Trial-by-trial redesign of a nanobody against a ribose 5-phosphate isomerase

The target is ribose 5-phosphate isomerase from Bacillota, and the chain used here may be only one domain of it. The binder is a nanobody of 117 residues. Both chains are numbered sequentially from their first residue, so the nanobody numbers do not follow an antibody scheme.

Target sequence: MSNYFNDKRGQYEKIINILCEYKGINREKLLEILKDKECKYLFFLLIKKYGCDDMKMIQQDFPSINTKNINSNFRKAREKILLNTKIRNMYFEAENVLEKIE

Starting nanobody: QVQLAESGGGLVQPGGSLRLSCSASGGFDKIKYVGWYRQAPGKQRELVASIIQIIDELTNYADSVKGRFTISRDNVEKRVYLEMNNLKPEDTAVYYCNAQIRTTYYWGQGTQVTVSS

Every structure here is a computed model, and every outcome is a predicted change in binding; nothing has been measured. Whether any of these designs truly binds is unknown.

The starting design sits on a helical patch of the target that mixes greasy residues (L45, I81, L82, Y91, F92) with basic ones (K48, K49, R78, R88) and acidic ones (E93, E95). From CDR1, binder K32 lies against target F92 and forms a salt bridge with E95, while Y33 stacks against R88. CDR2 supplies the middle: I52 reaches I81, L82, R88 and F92; I54 touches I81 and Y91 while its backbone hydrogen-bonds to K49; I55 lies on K48, K49 and F74; D56 pairs with R78, which L58 also covers. Framework residue N60 touches L82. In CDR3, Q100 hydrogen-bonds to R88 and N89, R102 to N96, and Y105 to R88, while T103 rests on N89 and E93. Each trial changes the best design so far, called the baseline, and swaps are kept only when the predicted ranking improves.

1. The first trial makes two swaps in CDR2, S50->L + D56->E. Predicted affinity falls, and the baseline stays as it was. In the baseline, S50 makes only slight contact with target L82; L50 covers that residue more fully. E56 keeps the salt bridge to R78 that D56 made. The losses lie elsewhere: I52 and N60 both let go of L82, and Q100 no longer packs against R88. The larger leucine may crowd its neighbors off L82, though the two swaps are not separated.

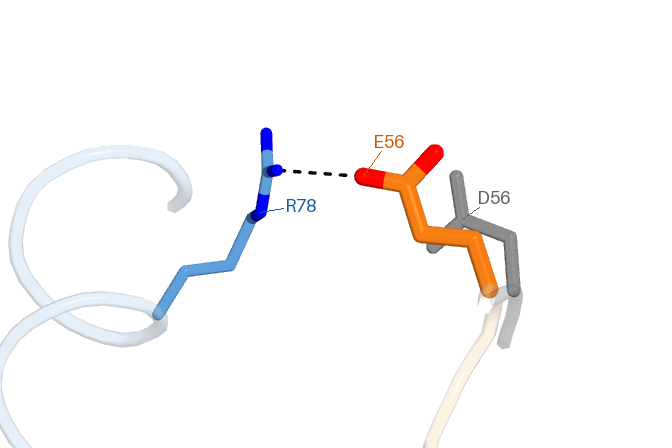
Close-up of D56->E beside target R78, with the old side chain in gray, the new one in orange and the target's residues in blue. The close-ups each come from a single predicted structure, whose polar contacts are dashed; some don't hold up in repeat predictions, and the text doesn't count them.

2. K32->L + Y33->N + I54->F changes two CDR1 residues and one in CDR2. Together they are predicted to impair binding severely, and none is kept. The model gives no reliable placement for the variant, so its new contacts cannot be read. What is at stake is clear from the baseline: K32 pairs with E95 and lies on F92, Y33 packs against R88, and I54 sits on I81 and Y91. Leucine cannot form the salt bridge to E95, which may be part of the loss.

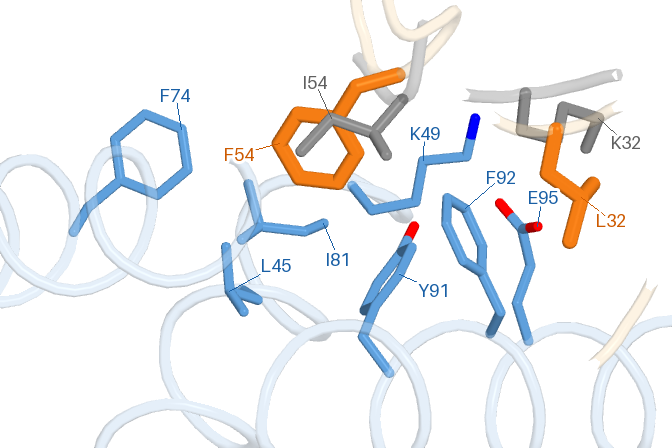
Close-up of I54->F and K32->L, with target residues L45, K49, F74, I81, Y91, F92 and E95.

3. I54->V + I55->E + L58->W rebuilds three CDR2 positions. Computed binding goes up, and all three swaps carry forward into a new baseline. V54 keeps the backbone hydrogen bond to K49 and still touches Y91. E55 makes looser contact with K48 and K49 than I55 did. W58 spreads over L45, F74, R78 and I81, where L58 reached only R78. S50 now hydrogen-bonds to the backbone of L82, but D56 loses its salt bridge to R78. The broad aromatic surface of W58 is a likely contributor, although the trial cannot divide the credit.

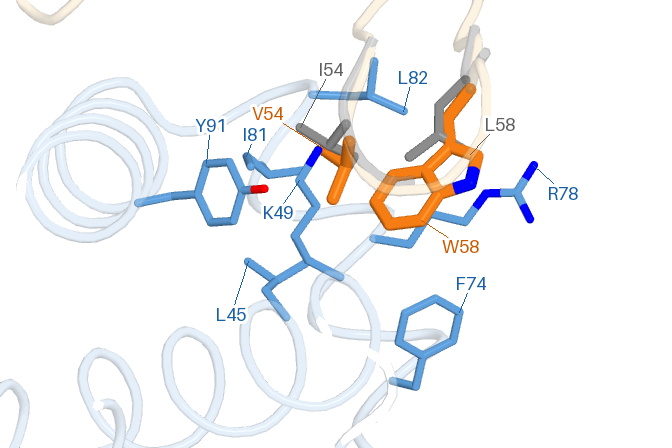
Close-up of I54->V and L58->W, with target residues L45, K49, F74, R78, I81, L82 and Y91.

4. Y33->M + V54->M places methionine at two positions. Predicted affinity falls sharply, so both swaps are dropped. M33 still packs against R88. M54 touches I81 and Y91, but the backbone hydrogen bond to K49 is gone. Some contacts are even gained: K32 pairs with E95, W58 reaches L82, and Y105 hydrogen-bonds to N89. The lost bond to K49 is one plausible cost, but it may not account for so large a drop.

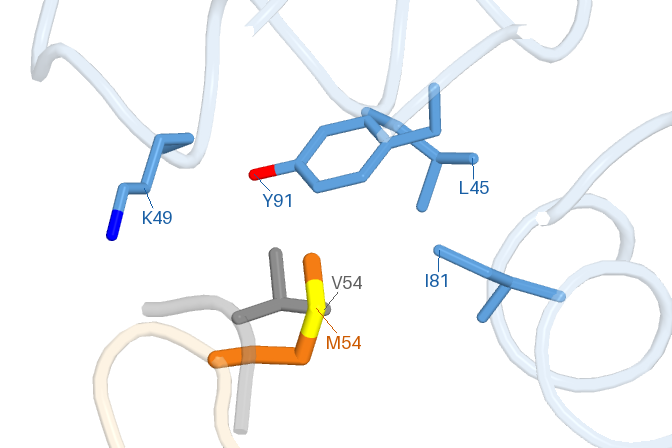
Close-up of V54->M, with target residues L45, K49, I81 and Y91.

5. Y33->Q + W58->D replaces two aromatic residues with polar ones. The pair is predicted to impair binding strongly, and the baseline is unchanged. No dependable pose emerges, so only the old contacts can guide us: Y33 against R88, and W58 across L45, F74, R78 and I81. Aspartate is small and charged, and probably cannot replace tryptophan over the greasy part of that surface, even with R78 nearby.

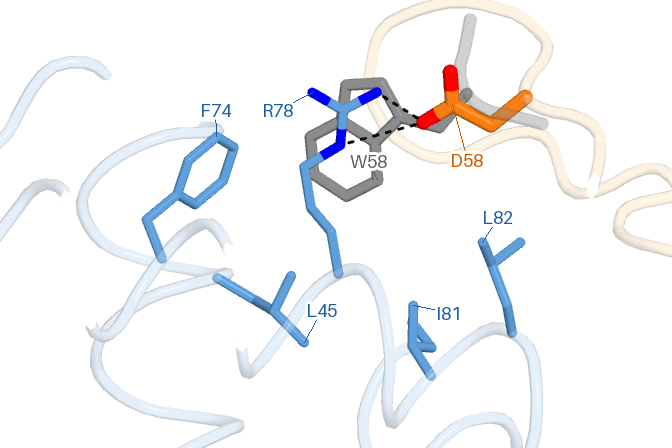
Close-up of W58->D, with target residues L45, F74, R78, I81 and L82.

6. Y33->T + V54->L trims the CDR1 aromatic and lengthens the CDR2 valine. Computed binding drops by a wide margin, and neither swap is retained. The variant's placement is again too uncertain to interpret. Before the change, Y33 packed against R88, while V54 lay on K49 and Y91 with its backbone bonded to K49. Threonine offers far less surface than tyrosine for covering R88, which may matter here; the effect of L54 cannot be isolated.

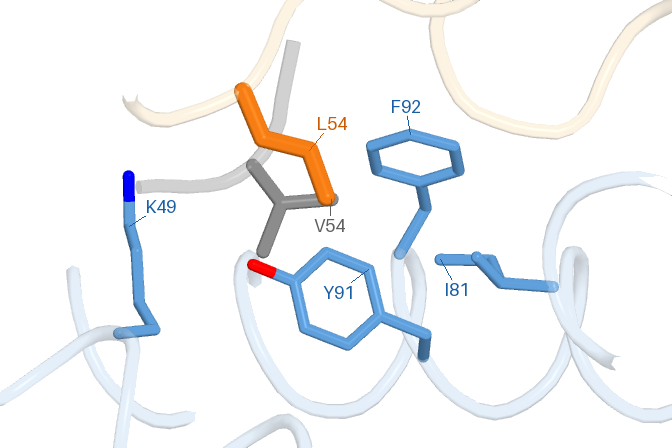
Close-up of V54->L, with target residues K49, I81, Y91 and F92.

7. S50->Y + Y105->S moves a tyrosine's bulk from CDR3 to CDR2. Predicted affinity falls steeply, leaving the baseline in place. Y50 packs on L82 but gives up the hydrogen bond that S50 made to that residue's backbone, and I52 loses its own hold on L82. S105 has no lasting contact with the target, whereas Y105 packed on T85 and hydrogen-bonded to R88. K32 gains a salt bridge to E95. The large ring at 50 may displace I52, but the loss at 105 is mixed in with it.

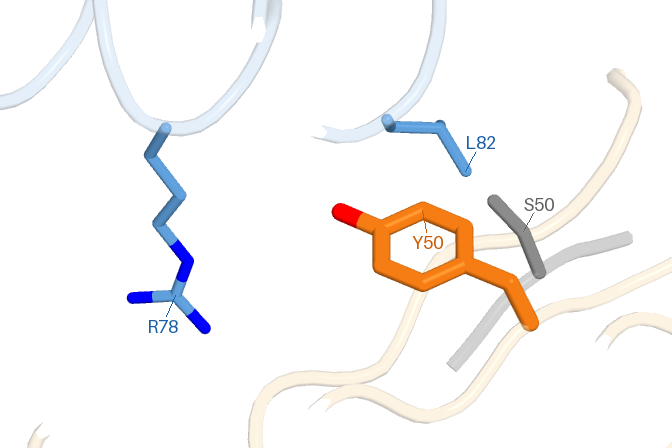
Close-up of S50->Y, with target residues R78 and L82.

8. Y33->E + Q100->W alters one residue in CDR1 and one in CDR3. Together they are predicted to impair binding greatly, and both are discarded. E33 looks well placed, packing on R88 and F92 and forming a salt bridge with R88. W100 covers N89, F92 and E93, but the hydrogen bonds from Q100 to R88 and N89 disappear. The whole pose shifts, and S50 loses its bond to the L82 backbone. One inference is that tryptophan's bulk forces this shift, at a cost the new charge pair does not repay.

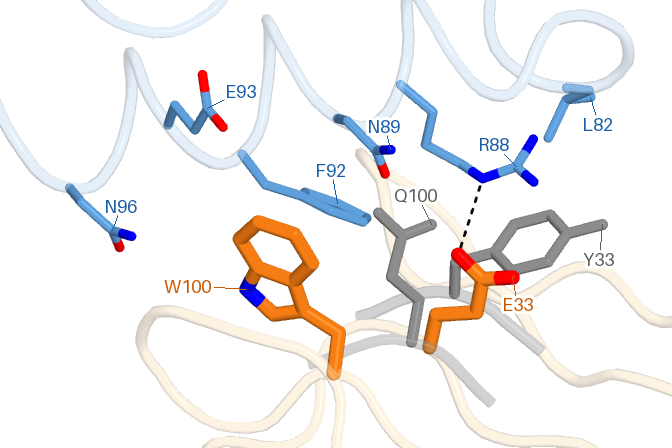
Close-up of Q100->W and Y33->E, with target residues L82, R88, N89, F92, E93 and N96.

9. S50->G + I51->F changes two adjacent CDR2 residues. Computed binding goes down, and the baseline holds. Glycine has no side chain to make the hydrogen bond that S50 gave to the L82 backbone, which offers a simple partial reason. F51 touches L82 only slightly, just as I51 did. Farther along, W58 loses L45, F74 and I81, while V54 picks up L45 and K32 pairs with E95.

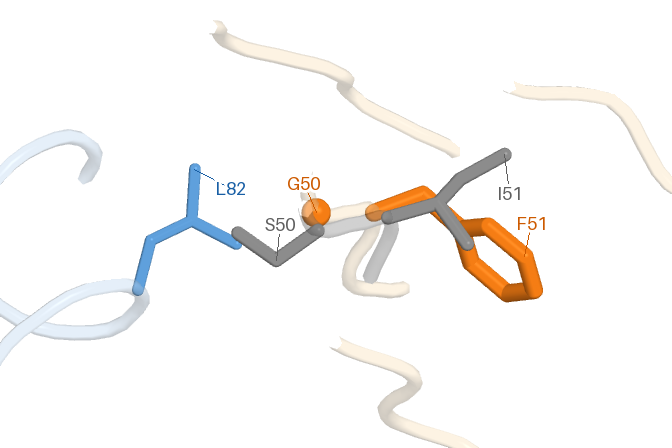
Close-up of S50->G and I51->F, with target residue L82.

10. S50->R + V54->I + Y105->L spans CDR2 and CDR3. Predicted affinity falls heavily, and none of the three is carried on. R50 keeps a hydrogen bond to the L82 backbone, adds one to L83 and packs on both, yet its positive charge lies close to that of R88. I54 touches K49, I81 and Y91 but no longer makes the backbone bond to K49. L105 loses the contacts Y105 had with T85 and R88. Repulsion between R50 and R88 may contribute.

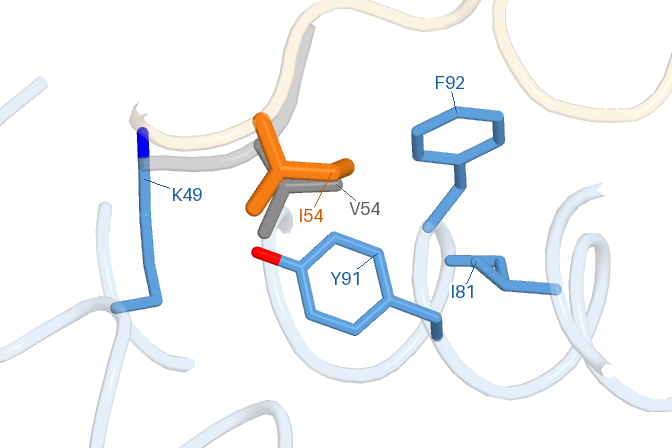
Close-up of V54->I, with target residues K49, I81, Y91 and F92.

11. I52->V + R102->I makes one CDR2 side chain smaller and one CDR3 side chain greasy. The pair is predicted to improve binding, and both swaps join the baseline. V52 still packs on I81, L82 and F92, giving up only R88. I102 packs on N96, to which R102 had hydrogen-bonded. E55 now sits firmly against K48 and K49, and W58 gains K48 while losing F74. The closer approach of acidic E55 to two lysines is a reasonable source of the gain, though neither swap is tested alone.

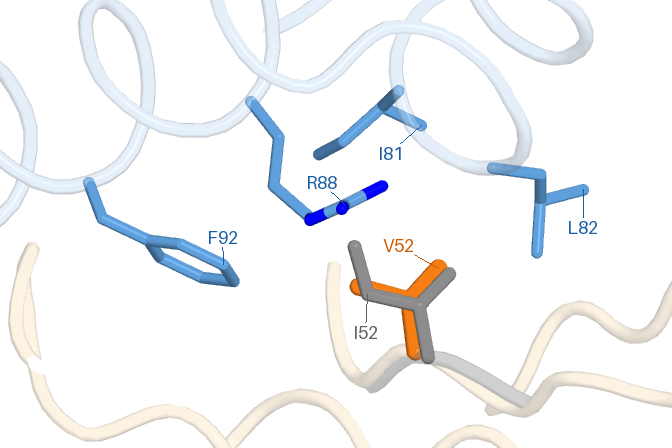
Close-up of I52->V, with target residues I81, L82, R88 and F92.

12. Y33->E + Q53->R introduces a negative charge in CDR1 and a positive one in CDR2. Predicted affinity collapses, and the baseline is untouched. The model does not settle on a trustworthy pose. In the baseline, Y33 packs on both R88 and F92, and Q53 only grazes F92. Glutamate lacks the aromatic ring that tyrosine lays on these residues, which may explain part of the drop; the share due to R53 is unknown.

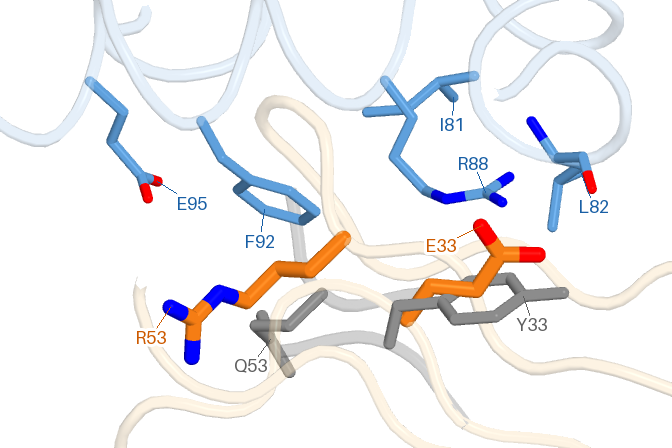
Close-up of Y33->E and Q53->R, with the variant laid onto the earlier design's pose, beside target residues I81, L82, R88, F92 and E95.

13. S50->A + V54->A puts alanine at two CDR2 positions. Computed binding falls far below the baseline, so both are rejected. A50 packs on L82, which S50 only grazes in this baseline. A54 has no stable contact at all, losing K49 and Y91 along with the backbone hydrogen bond. V52 also comes away from I81 and F92. Alanine is probably too small to fill the place of valine at 54.

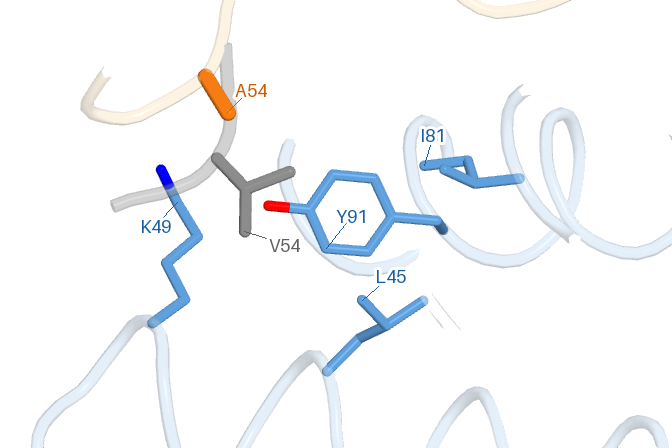
Close-up of V54->A, with target residues L45, K49, I81 and Y91.

14. K32->S + V54->I swaps a charged CDR1 residue for a small polar one and adds a carbon to V54. The combination is predicted to impair binding badly, and the baseline remains. S32 still packs on F92. I54 keeps the backbone bond to K49, stays on K49 and Y91, and adds I81. The losses are indirect: Y33 and Q100 leave F92, and V52 leaves I81. The contacts at the two swapped positions do not explain so large a fall.

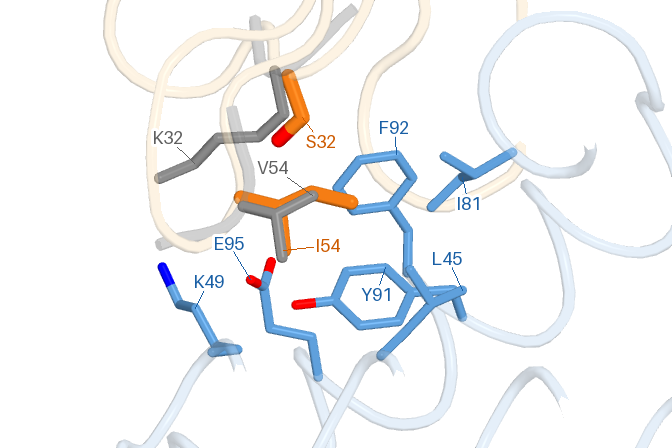
Close-up of V54->I and K32->S, with target residues L45, K49, I81, Y91, F92 and E95.

15. Y33->P + S50->Y + Y105->Q touches all three CDRs. Predicted affinity declines, and none of these swaps is kept. P33 still packs on R88 and F92, and Y50 packs on R88. Q105 only brushes T85, without the hydrogen bonds Y105 made to R88 and N89. Q100 loses its bond to R88 and its contact with F92, and E55 moves off K49. K32 gains E95 but lies near the like charge of K49. Fewer polar links to R88 may be part of the cost.

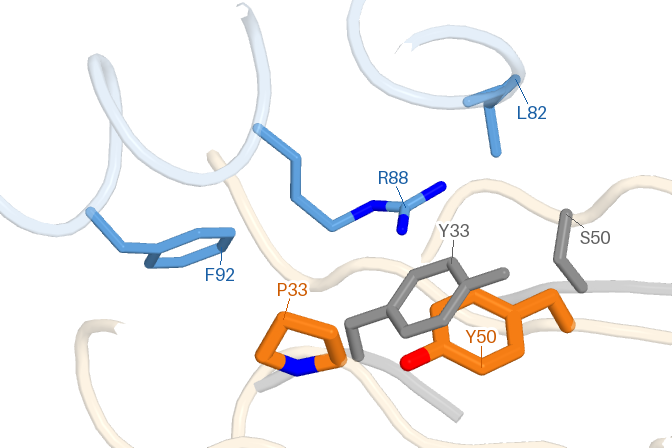
Close-up of Y33->P and S50->Y, with target residues L82, R88 and F92.

16. I51->W + Y105->Q enlarges a CDR2 residue and shortens a CDR3 one. Computed binding goes up, and both swaps enter the baseline. W51 makes only marginal contact with L82, where I51 had no lasting contact. Q105 keeps faint touches on T85 and R88 but gives up the hydrogen bonds to R88 and N89. K32 forms a salt bridge with E95, again with K49 close by. These contacts do not account for the gain.

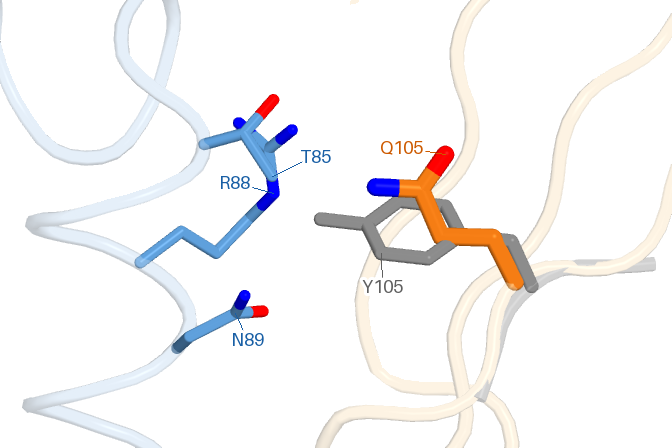
Close-up of Y105->Q, with target residues T85, R88 and N89.

17. V52->G + V54->Y + I102->A hollows out two positions and fills a third. Predicted affinity falls very far, and the baseline stands. G52 barely meets L82, where V52 packed on I81 and L82. Y54 gains a wide set of contacts, including L45, F74 and I81, and a hydrogen bond to the L45 backbone, but the backbone bond to K49 is lost. A102 leaves N96, and K32 loses E95. Removing side-chain surface at 52 and 102 probably hurts, even with the added ring at 54.

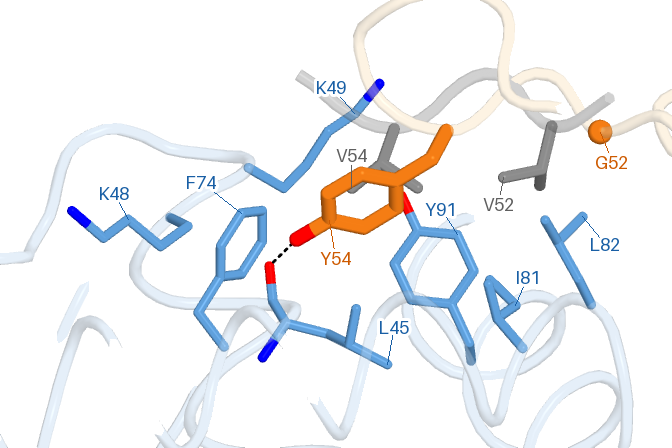
Close-up of V54->Y and V52->G, with target residues L45, K48, K49, F74, I81, L82 and Y91.

The best design overall is therefore the one from trial 16, carrying I51->W, I52->V, I54->V, I55->E, L58->W, R102->I and Y105->Q. Its predicted affinity is far above that of the starting design, and its modelled interface is confident.

Final nanobody: QVQLAESGGGLVQPGGSLRLSCSASGGFDKIKYVGWYRQAPGKQRELVASWVQVEDEWTNYADSVKGRFTISRDNVEKRVYLEMNNLKPEDTAVYYCNAQIITTQYWGQGTQVTVSS

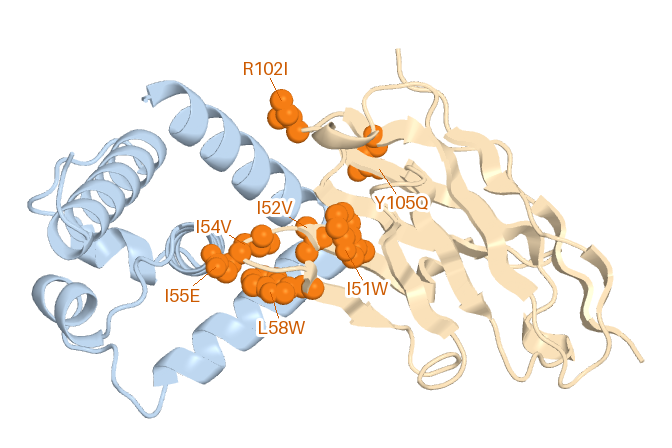
The whole final complex, with the target in pale blue, the binder in pale orange and the side chains that differ from the start as orange spheres.

What this target wants from a binder, as far as the predictions show, is a snug CDR2 flanked by an aromatic CDR1 residue and a polar CDR3. Because every trial combined swaps, these lessons belong to positions only tentatively.

At 58, the predictions favor a broad aromatic: tryptophan covers L45, K48, R78, I81 and L82, and aspartate appears only in a poor combination. At 54, valine is favored, with its backbone bonded to K49; combinations with alanine, leucine, isoleucine, methionine, phenylalanine or tyrosine all fare worse, even when some add contacts. Valine at 52 suits I81 and L82, while glycine appears in a large loss. Glutamate at 55 complements K48 and K49.

Serine is the favored residue at 50, where it can hydrogen-bond to the L82 backbone; larger, smaller and charged replacements all sit in weaker combinations. Tyrosine at 33 packs on R88 and F92, and no combination that replaces it is predicted to do better. Lysine is best kept at 32, near E95, though that salt bridge also appears in several losing variants and so is no guarantee.

In CDR3, Q100 is worth keeping for its hydrogen bonds to R88 and N89, and isoleucine at 102 for its packing on N96. Position 105 is more tolerant: glutamine appears in both a losing and a winning combination. Tryptophan at 51 comes with a gain that the contacts leave unexplained.

The things to avoid are added positive charge near R88, lost side-chain surface at 52 and 54, and the assumption that more contacts mean better predicted binding.